# A helical minibinder for an excisionase-family protein

The target was an excisionase-family DNA binding domain-containing protein from Bacillaceae, possibly a single domain of it, and the starting design was an 80-residue minibinder. All structures and outcomes here were computed, and none came from an assay.

Target: MSVDRQTLTAKEVSEYIGVSIDMIYKMVRENSIPYIPVGNRKLFRRESIDQWLMEKEATVTDTKETSEINLSIF

Starting design: SLEEEMREKREIIISNLEFFASENGEAPDILRVAREGRRISLRELAERAAKVLKKYDDEMAEDMAEAYSRLAKKLEEIFQ

Here is the predicted structure of the unmutated complex.
């Protein structure tokens, strides 16, 4: 049973969207995924991740060229 | 293909190692070995990357070190 929280850790985001945690952290340092820095932690609002995914999906649908989204599983 | 996936994973591991090593003023030997064309297995790269990342007092580095340790174990089990 998953935890139903408004904020997620990087591990929980990894499980939630099916992207490896090292890729999540790569996207954090590249500023390509929304996060909240709290001290030494990175927290992710579930609503922000959902919106971010919707925006990436819409961008891919609108263009012929593939944007680098880094949502692949490996 | 599996080989393509393994190659892509190597690049991500190296990229993350480069970031944290630079942030900590280090140049770990594994980065030199990985870049200089001497092929080490993904299992060995992940294992050595995990050991380096555990040295840094950083939640992201620790999370990746744990993931890379698990990856190394999984690869050992699959390719035995």
């Amino acid at each position: 049973m998953s935890v139903d929280r408004q904020t997620l850790t990087a591990k929980e985001v990894s499980e939630y969207i099916g992207v490896s945690i090292d890729m999540i952290y790569k996207m954090v340092r590249e500023n390509s995924i929304p996060y909240i820095p709290v001290g030494n932690r990175k927290l992710f609002r579930r609503e922000s991740i959902d919106q971010w995914l919707m925006e990436k999906e819409a961008t891919v649908t609108d263009t012929k060229e593939t944007s680098e989204i880094n949502l692949s599983i490996f | 293909s599996l080989e393509e996936e393994m190659r892509e994973k190597r690049e991500i591991i190296i990229s993350n190692l480069e970031f944290f090593a630079s942030e900590n003023g280090e140049a770990p030997d594994i980065l030199r070995v990985a870049r200089e064309g001497r092929r080490i297995s993904l299992r060995e790269l992940a294992e050595r990357a995990a050991k380096v990342l555990k040295k840094y007092d950083d939640e992201m580095a620790e999370d990746m070190a744990e993931a890379y340790s698990r990856l190394a174990k999984k690869l050992e089990e699959i390719f035995q």

The binder rested on its first and fourth helices. On helix 1, Lys9 and Ile12 met target Asp22, while Ser15, Asn16 and Phe19 gathered around target Arg29. On helix 4, Met60, Asp63 and Met64 lay against target Tyr25, flanked by salt bridges from Glu59 to target Arg41 and from Glu66 to target Lys11.

Each mutant was built from and compared with the baseline, the best design up to that point. Residues belong to the binder unless marked as the target's.

## Methionine in place of Lys9

If methionine was introduced in place of Lys9, predicted binding weakened. Lysine had made a salt bridge with target Asp22 and a hydrogen bond to target Ser20. Methionine held no steady contact and the pose shifted, suggesting that the positive charge helped to position helix 1.

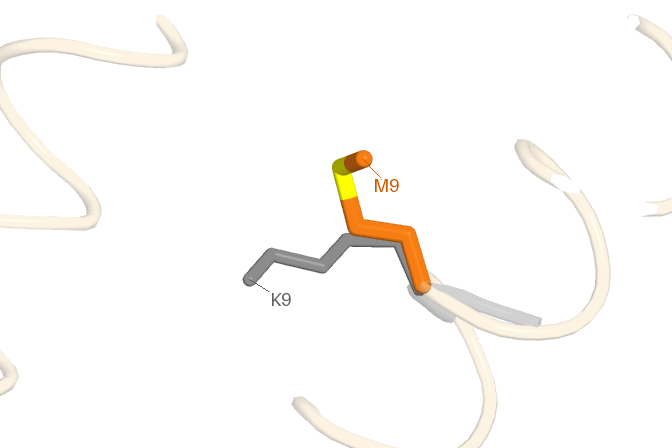
Methionine (orange) in place of Lys9 (gray), with the old binder laid onto the new pose and no target residue (otherwise blue) near enough to draw. In every panel, a dashed line is a polar contact in that particular model; a bond that most other predictions lack is treated as absent in the text.

## Tyrosine in place of Ser15

Once tyrosine stood in place of Ser15, the modelled interaction was about as strong as the baseline's. Hydrogen bonding to target Arg29 gave way to packing against target Lys26, apparently an even exchange.

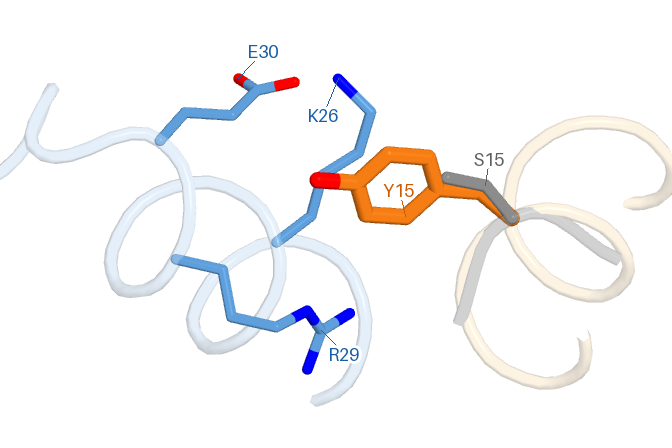
Tyrosine in place of Ser15, with target Lys26, Arg29 and Glu30.

## Tyrosine in place of Glu5

As for tyrosine in place of Glu5, predicted binding was essentially unaffected. Neither residue, early in helix 1, kept a steady contact with the target.

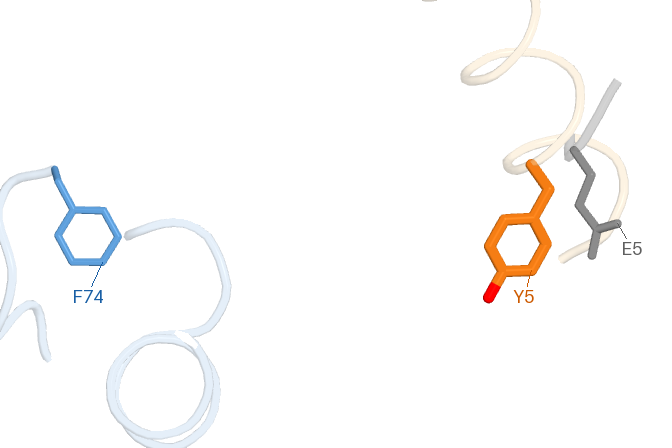
Tyrosine in place of Glu5, with target Phe74.

## Leucine in place of Met60

If leucine was put in place of Met60, binding was expected to weaken. Leucine still touched target Tyr25, but the pose shifted and Asp63 lost its hold on target Ile21 and Tyr25. The unbranched methionine may have fitted more easily.

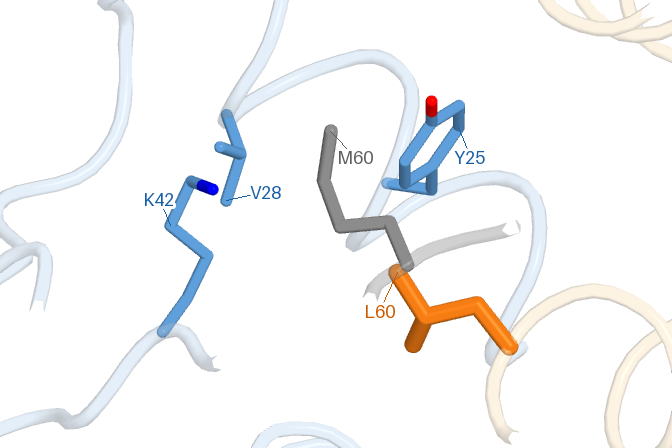
Leucine in place of Met60, with target Tyr25, Val28 and Lys42.

## Serine in place of Lys9, phenylalanine in place of Met64

Once these mutations were made, the predicted interaction was undermined. Ser9 lost the lysine's polar contacts, and Phe64 kept target Tyr25 but left target Asp22 as the binder shifted. Lost charge, added bulk or both could have been responsible.

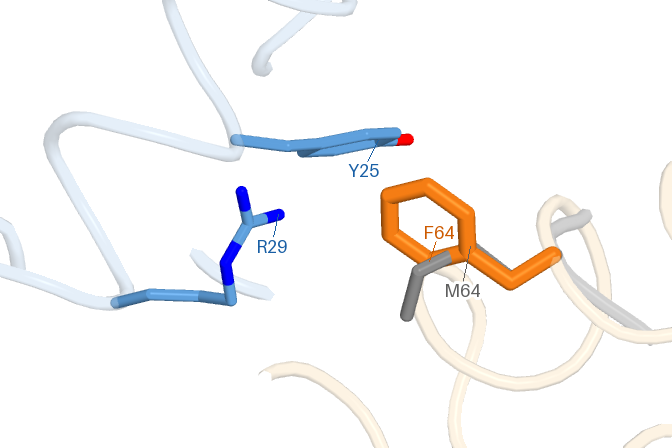
Phenylalanine in place of Met64, with target Tyr25 and Arg29 and the old binder laid onto the new pose.

## Asparagine in place of Lys9, arginine in place of Tyr68

With this pair, predicted binding suffered greatly. Both original residues had engaged target Asp22, Tyr68 through packing and a hydrogen bond. The mutant could not be placed reliably on the target, so its contacts offered no explanation.

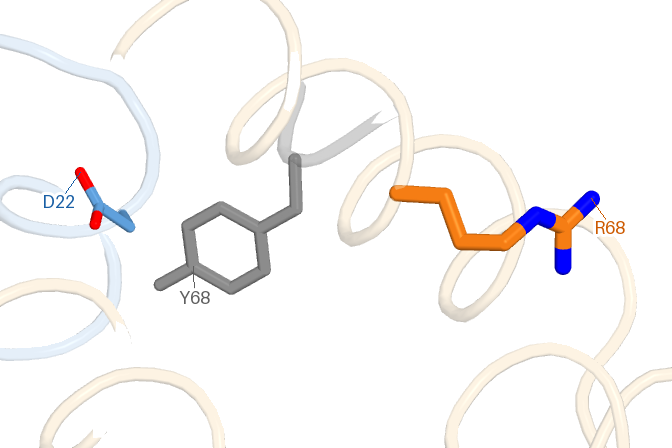
Arginine in place of Tyr68, with target Asp22 and the mutant laid onto the earlier pose.

## Arginine in place of Glu59, tyrosine in place of Met60

If these mutations were introduced together, computed binding weakened. Reversing the charge at position 59 removed the salt bridge to target Arg41. Tyr60 stayed against target Tyr25 and added a hydrogen bond to the backbone of target Asn40, but the pose moved. Neither mutation's effect was isolated.

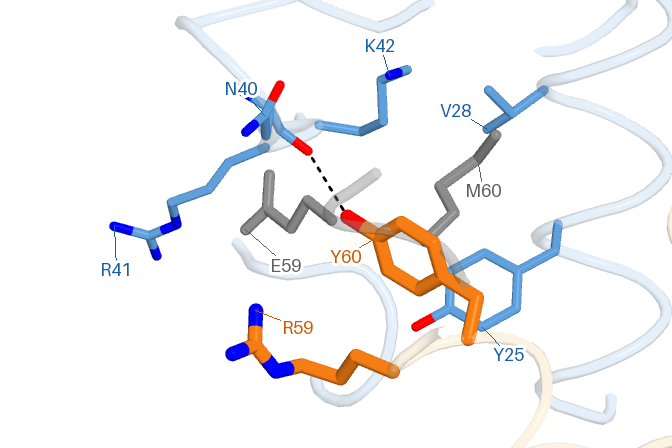
Arginine in place of Glu59 and tyrosine in place of Met60, with target Tyr25, Asn40 and Arg41.

## Alanine in place of Glu4, isoleucine in place of Met64

Once both were made, the predicted interaction was strengthened, and this mutant became the baseline. Position 4 had no steady contact before or after, and Ile64 met target Asp22 and Tyr25 as methionine had. Elsewhere, Met6 and Leu42 gained packing against target Phe74, which may have contributed.

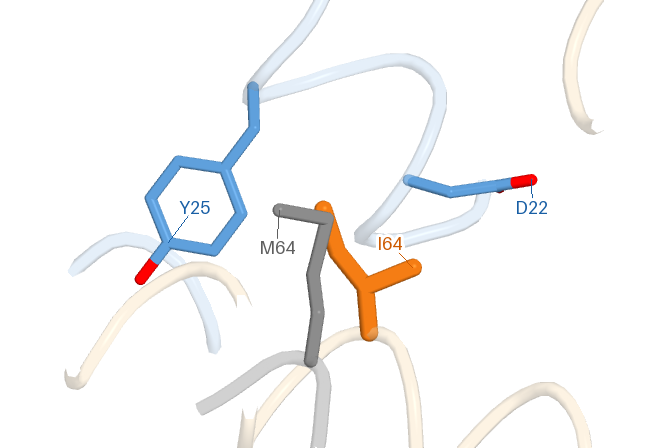
Isoleucine in place of Met64, with target Asp22 and Tyr25.

## Phenylalanine in place of Leu42, serine in place of Asp63

In this mutant, predicted binding suffered badly. Phe42, on helix 3, lost the contact with target Phe74. Asp63 had packed against target Lys11, Ile21 and Tyr25, pairing with the lysine's charge and hydrogen-bonding to the tyrosine. Serine only grazed target Ile21 in a shifted pose, and probably lacked the reach and charge to substitute.

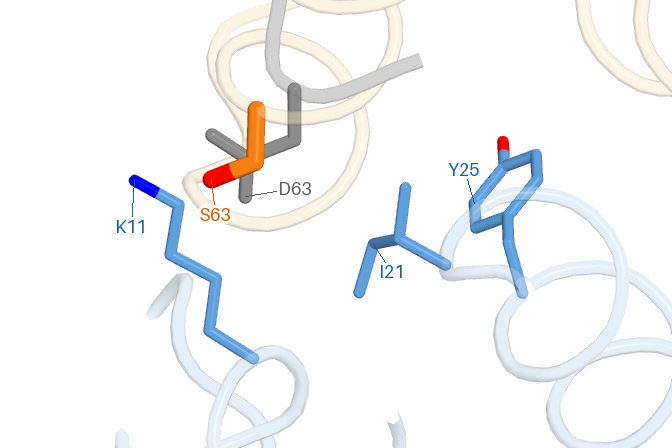
Serine in place of Asp63, with target Lys11, Ile21 and Tyr25.

## Lysine in place of Ile12, aspartate in place of Ser15

If these charged residues were introduced, modelled binding weakened sharply. Lys12 merely brushed target Asp22 and Met23, where isoleucine had packed, and Asp15 lost the serine's contacts with target Lys26 and Arg29. Neither formed a salt bridge despite opposite charges nearby, and losing the nonpolar packing may have been costly.

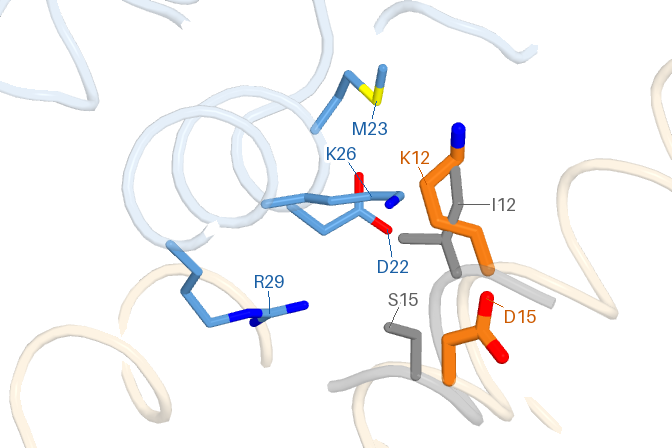
Lysine in place of Ile12 and aspartate in place of Ser15, with target Asp22, Met23, Lys26 and Arg29.

## Leucine in place of Ile64

Once leucine stood in place of Ile64, the predicted interaction stayed near that of the baseline, which was retained. Both isomers lay against target Asp22 and Tyr25, although Leu42 lost touch with target Phe74.

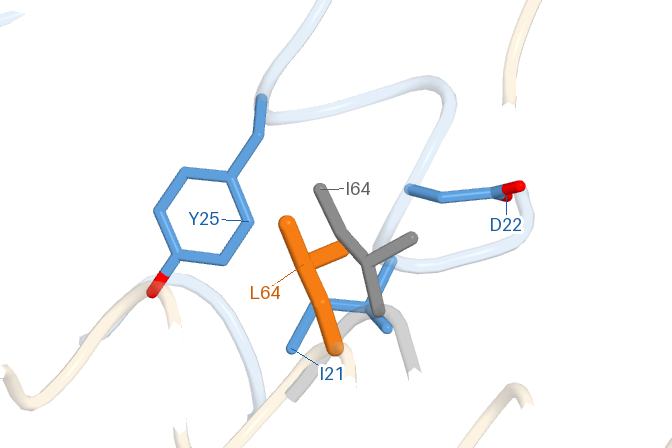
Leucine in place of Ile64, with target Ile21, Asp22 and Tyr25.

## Alanine in place of Glu5, glycine in place of Ser15

With these mutations, predicted binding improved greatly, and both were carried forward. Ala5 gave up the glutamate's contact with target Phe74, and Gly15 lost the serine's packing and hydrogen bonds, scarcely reaching target Arg29.

The gains lay elsewhere: Asn16 packed against target Tyr25, Phe19 reached target Val28, and Glu23 formed a salt bridge with target Lys42. Smaller residues may have let helix 1 settle more snugly, though neither mutation could be credited alone.

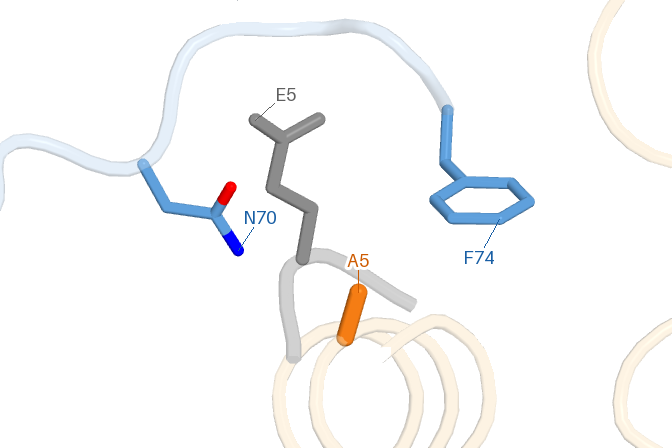
Alanine in place of Glu5, with target Asn70 and Phe74.

## Glutamine in place of Asn16

If glutamine was introduced in place of Asn16, predicted binding weakened markedly. Asparagine had hydrogen-bonded to target Arg29 and the backbone of target Asp22 and Lys26, while resting on target Tyr25. Glutamine lost the last two of these partners, and the pose shifted. Its extra methylene probably made it too long for the site.

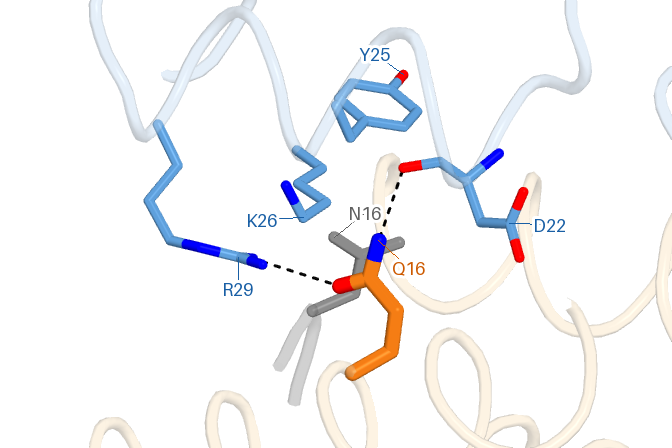
Glutamine in place of Asn16, with target Asp22, Tyr25, Lys26 and Arg29.

## Asparagine in place of Glu8, leucine in place of Lys9

Once these mutations were made, the computed interaction was severely undermined. Glu8 had hydrogen-bonded to target Asn70, and Lys9 had engaged target Asp22 and Phe74. Neither replacement held a steady contact and the binder moved, again consistent with an anchoring role for the lysine.

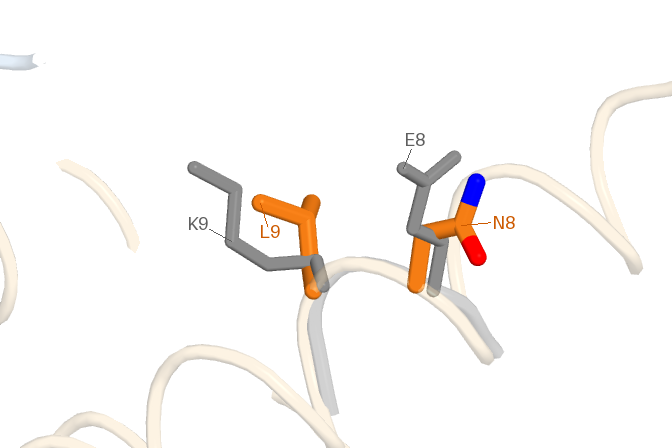
Asparagine in place of Glu8 and leucine in place of Lys9, with the old binder laid onto the new pose and no target residue near enough to draw.

## Asparagine in place of Glu8, aspartate in place of Asn16

As for this combination, predicted binding suffered heavily. Position 8 lost target Asn70 and the pose shifted. Asp16 formed a salt bridge with target Arg29 but lost the bonds to the target backbone, plausibly because a carboxylate cannot donate hydrogen bonds as an amide does.

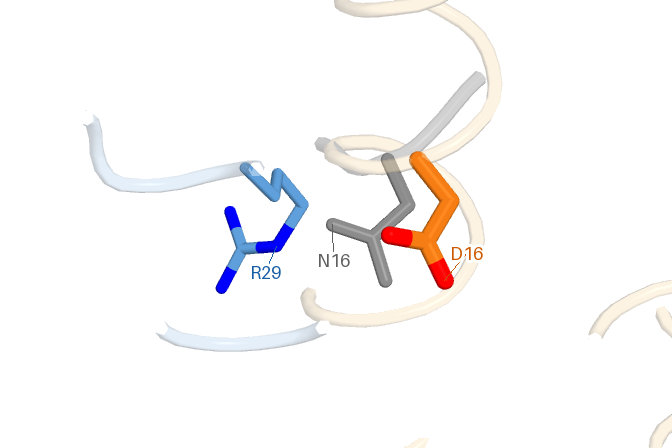
Aspartate in place of Asn16, with target Arg29 and the old binder laid onto the new pose.

## Alanine in place of Asn16, isoleucine in place of Met60

If both were introduced, binding was expected to weaken greatly. Ala16 lost the amide's hydrogen bonds and only skimmed target Arg29, while Ile60 kept target Tyr25 and added target Lys42. The missing amide seemed the likelier cause, although branching at position 60 may also have mattered.

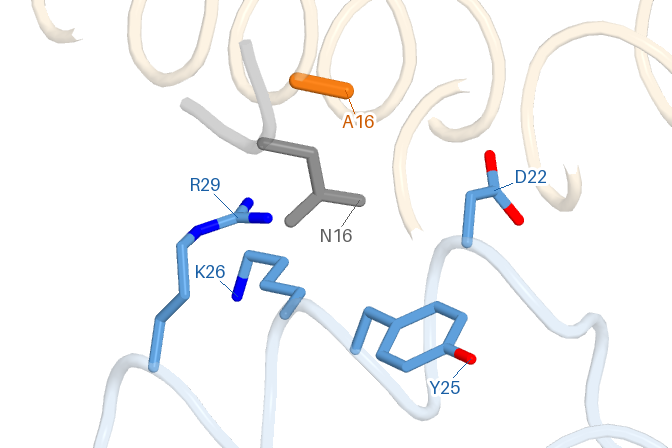
Alanine in place of Asn16, with target Asp22, Tyr25, Lys26 and Arg29.

## Leucine in place of Ile64, alongside Ala5 and Gly15

Once leucine was put in place of Ile64 on this baseline, the predicted interaction was strengthened, and the mutation was kept. Here isoleucine had touched only target Tyr25, and leucine restored packing against target Asp22. Earlier, isoleucine had reached both, which may explain why the same mutation had then made little difference.

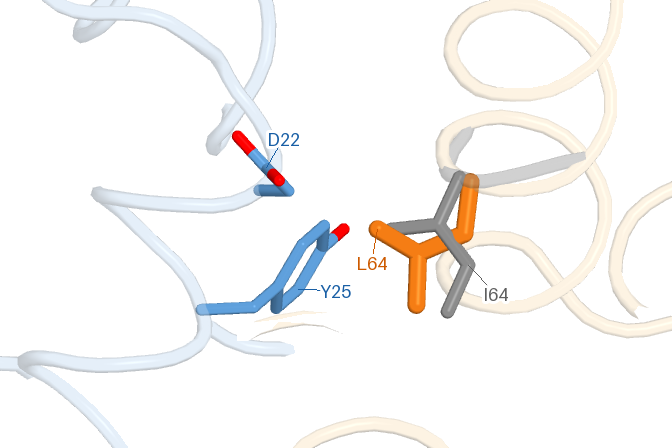
Leucine in place of Ile64, with target Asp22 and Tyr25.

## The resulting design and the target's preferences

The best design carried Ala4, Ala5, Gly15 and Leu64. Its interface was modelled with confidence, and its predicted binding was far better than the starting design's.

Final design: SLEAAMREKREIIIGNLEFFASENGEAPDILRVAREGRRISLRELAERAAKVLKKYDDEMAEDLAEAYSRLAKKLEEIFQ

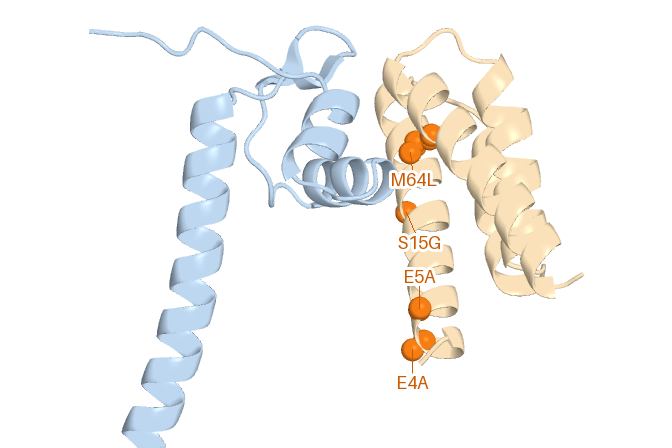
The whole final complex, with the target pale blue, the binder pale orange and side chains that differ from the start as orange spheres.

The predictions favored a binder centered on target Asp22, Tyr25 and Arg29. On helix 1, that meant a positive Lys9, nonpolar Ile12 and Phe19, and the short amide of Asn16, with small residues at positions 5 and 15 favored as a pair. On helix 4, it meant flexible Met60, acidic Asp63 and aliphatic Leu64 around target Tyr25, with Tyr68 against target Asp22. Glu23, Glu59 and Glu66 paired with target Lys42, Arg41 and Lys11, respectively.

The predictions disfavored removing the charge at position 9, lengthening Asn16 and putting leucine at position 60. On the less certain evidence of paired mutations, they also argued against losing the amide at 16, adding charge at 12, reversing it at 59 and shortening Asp63.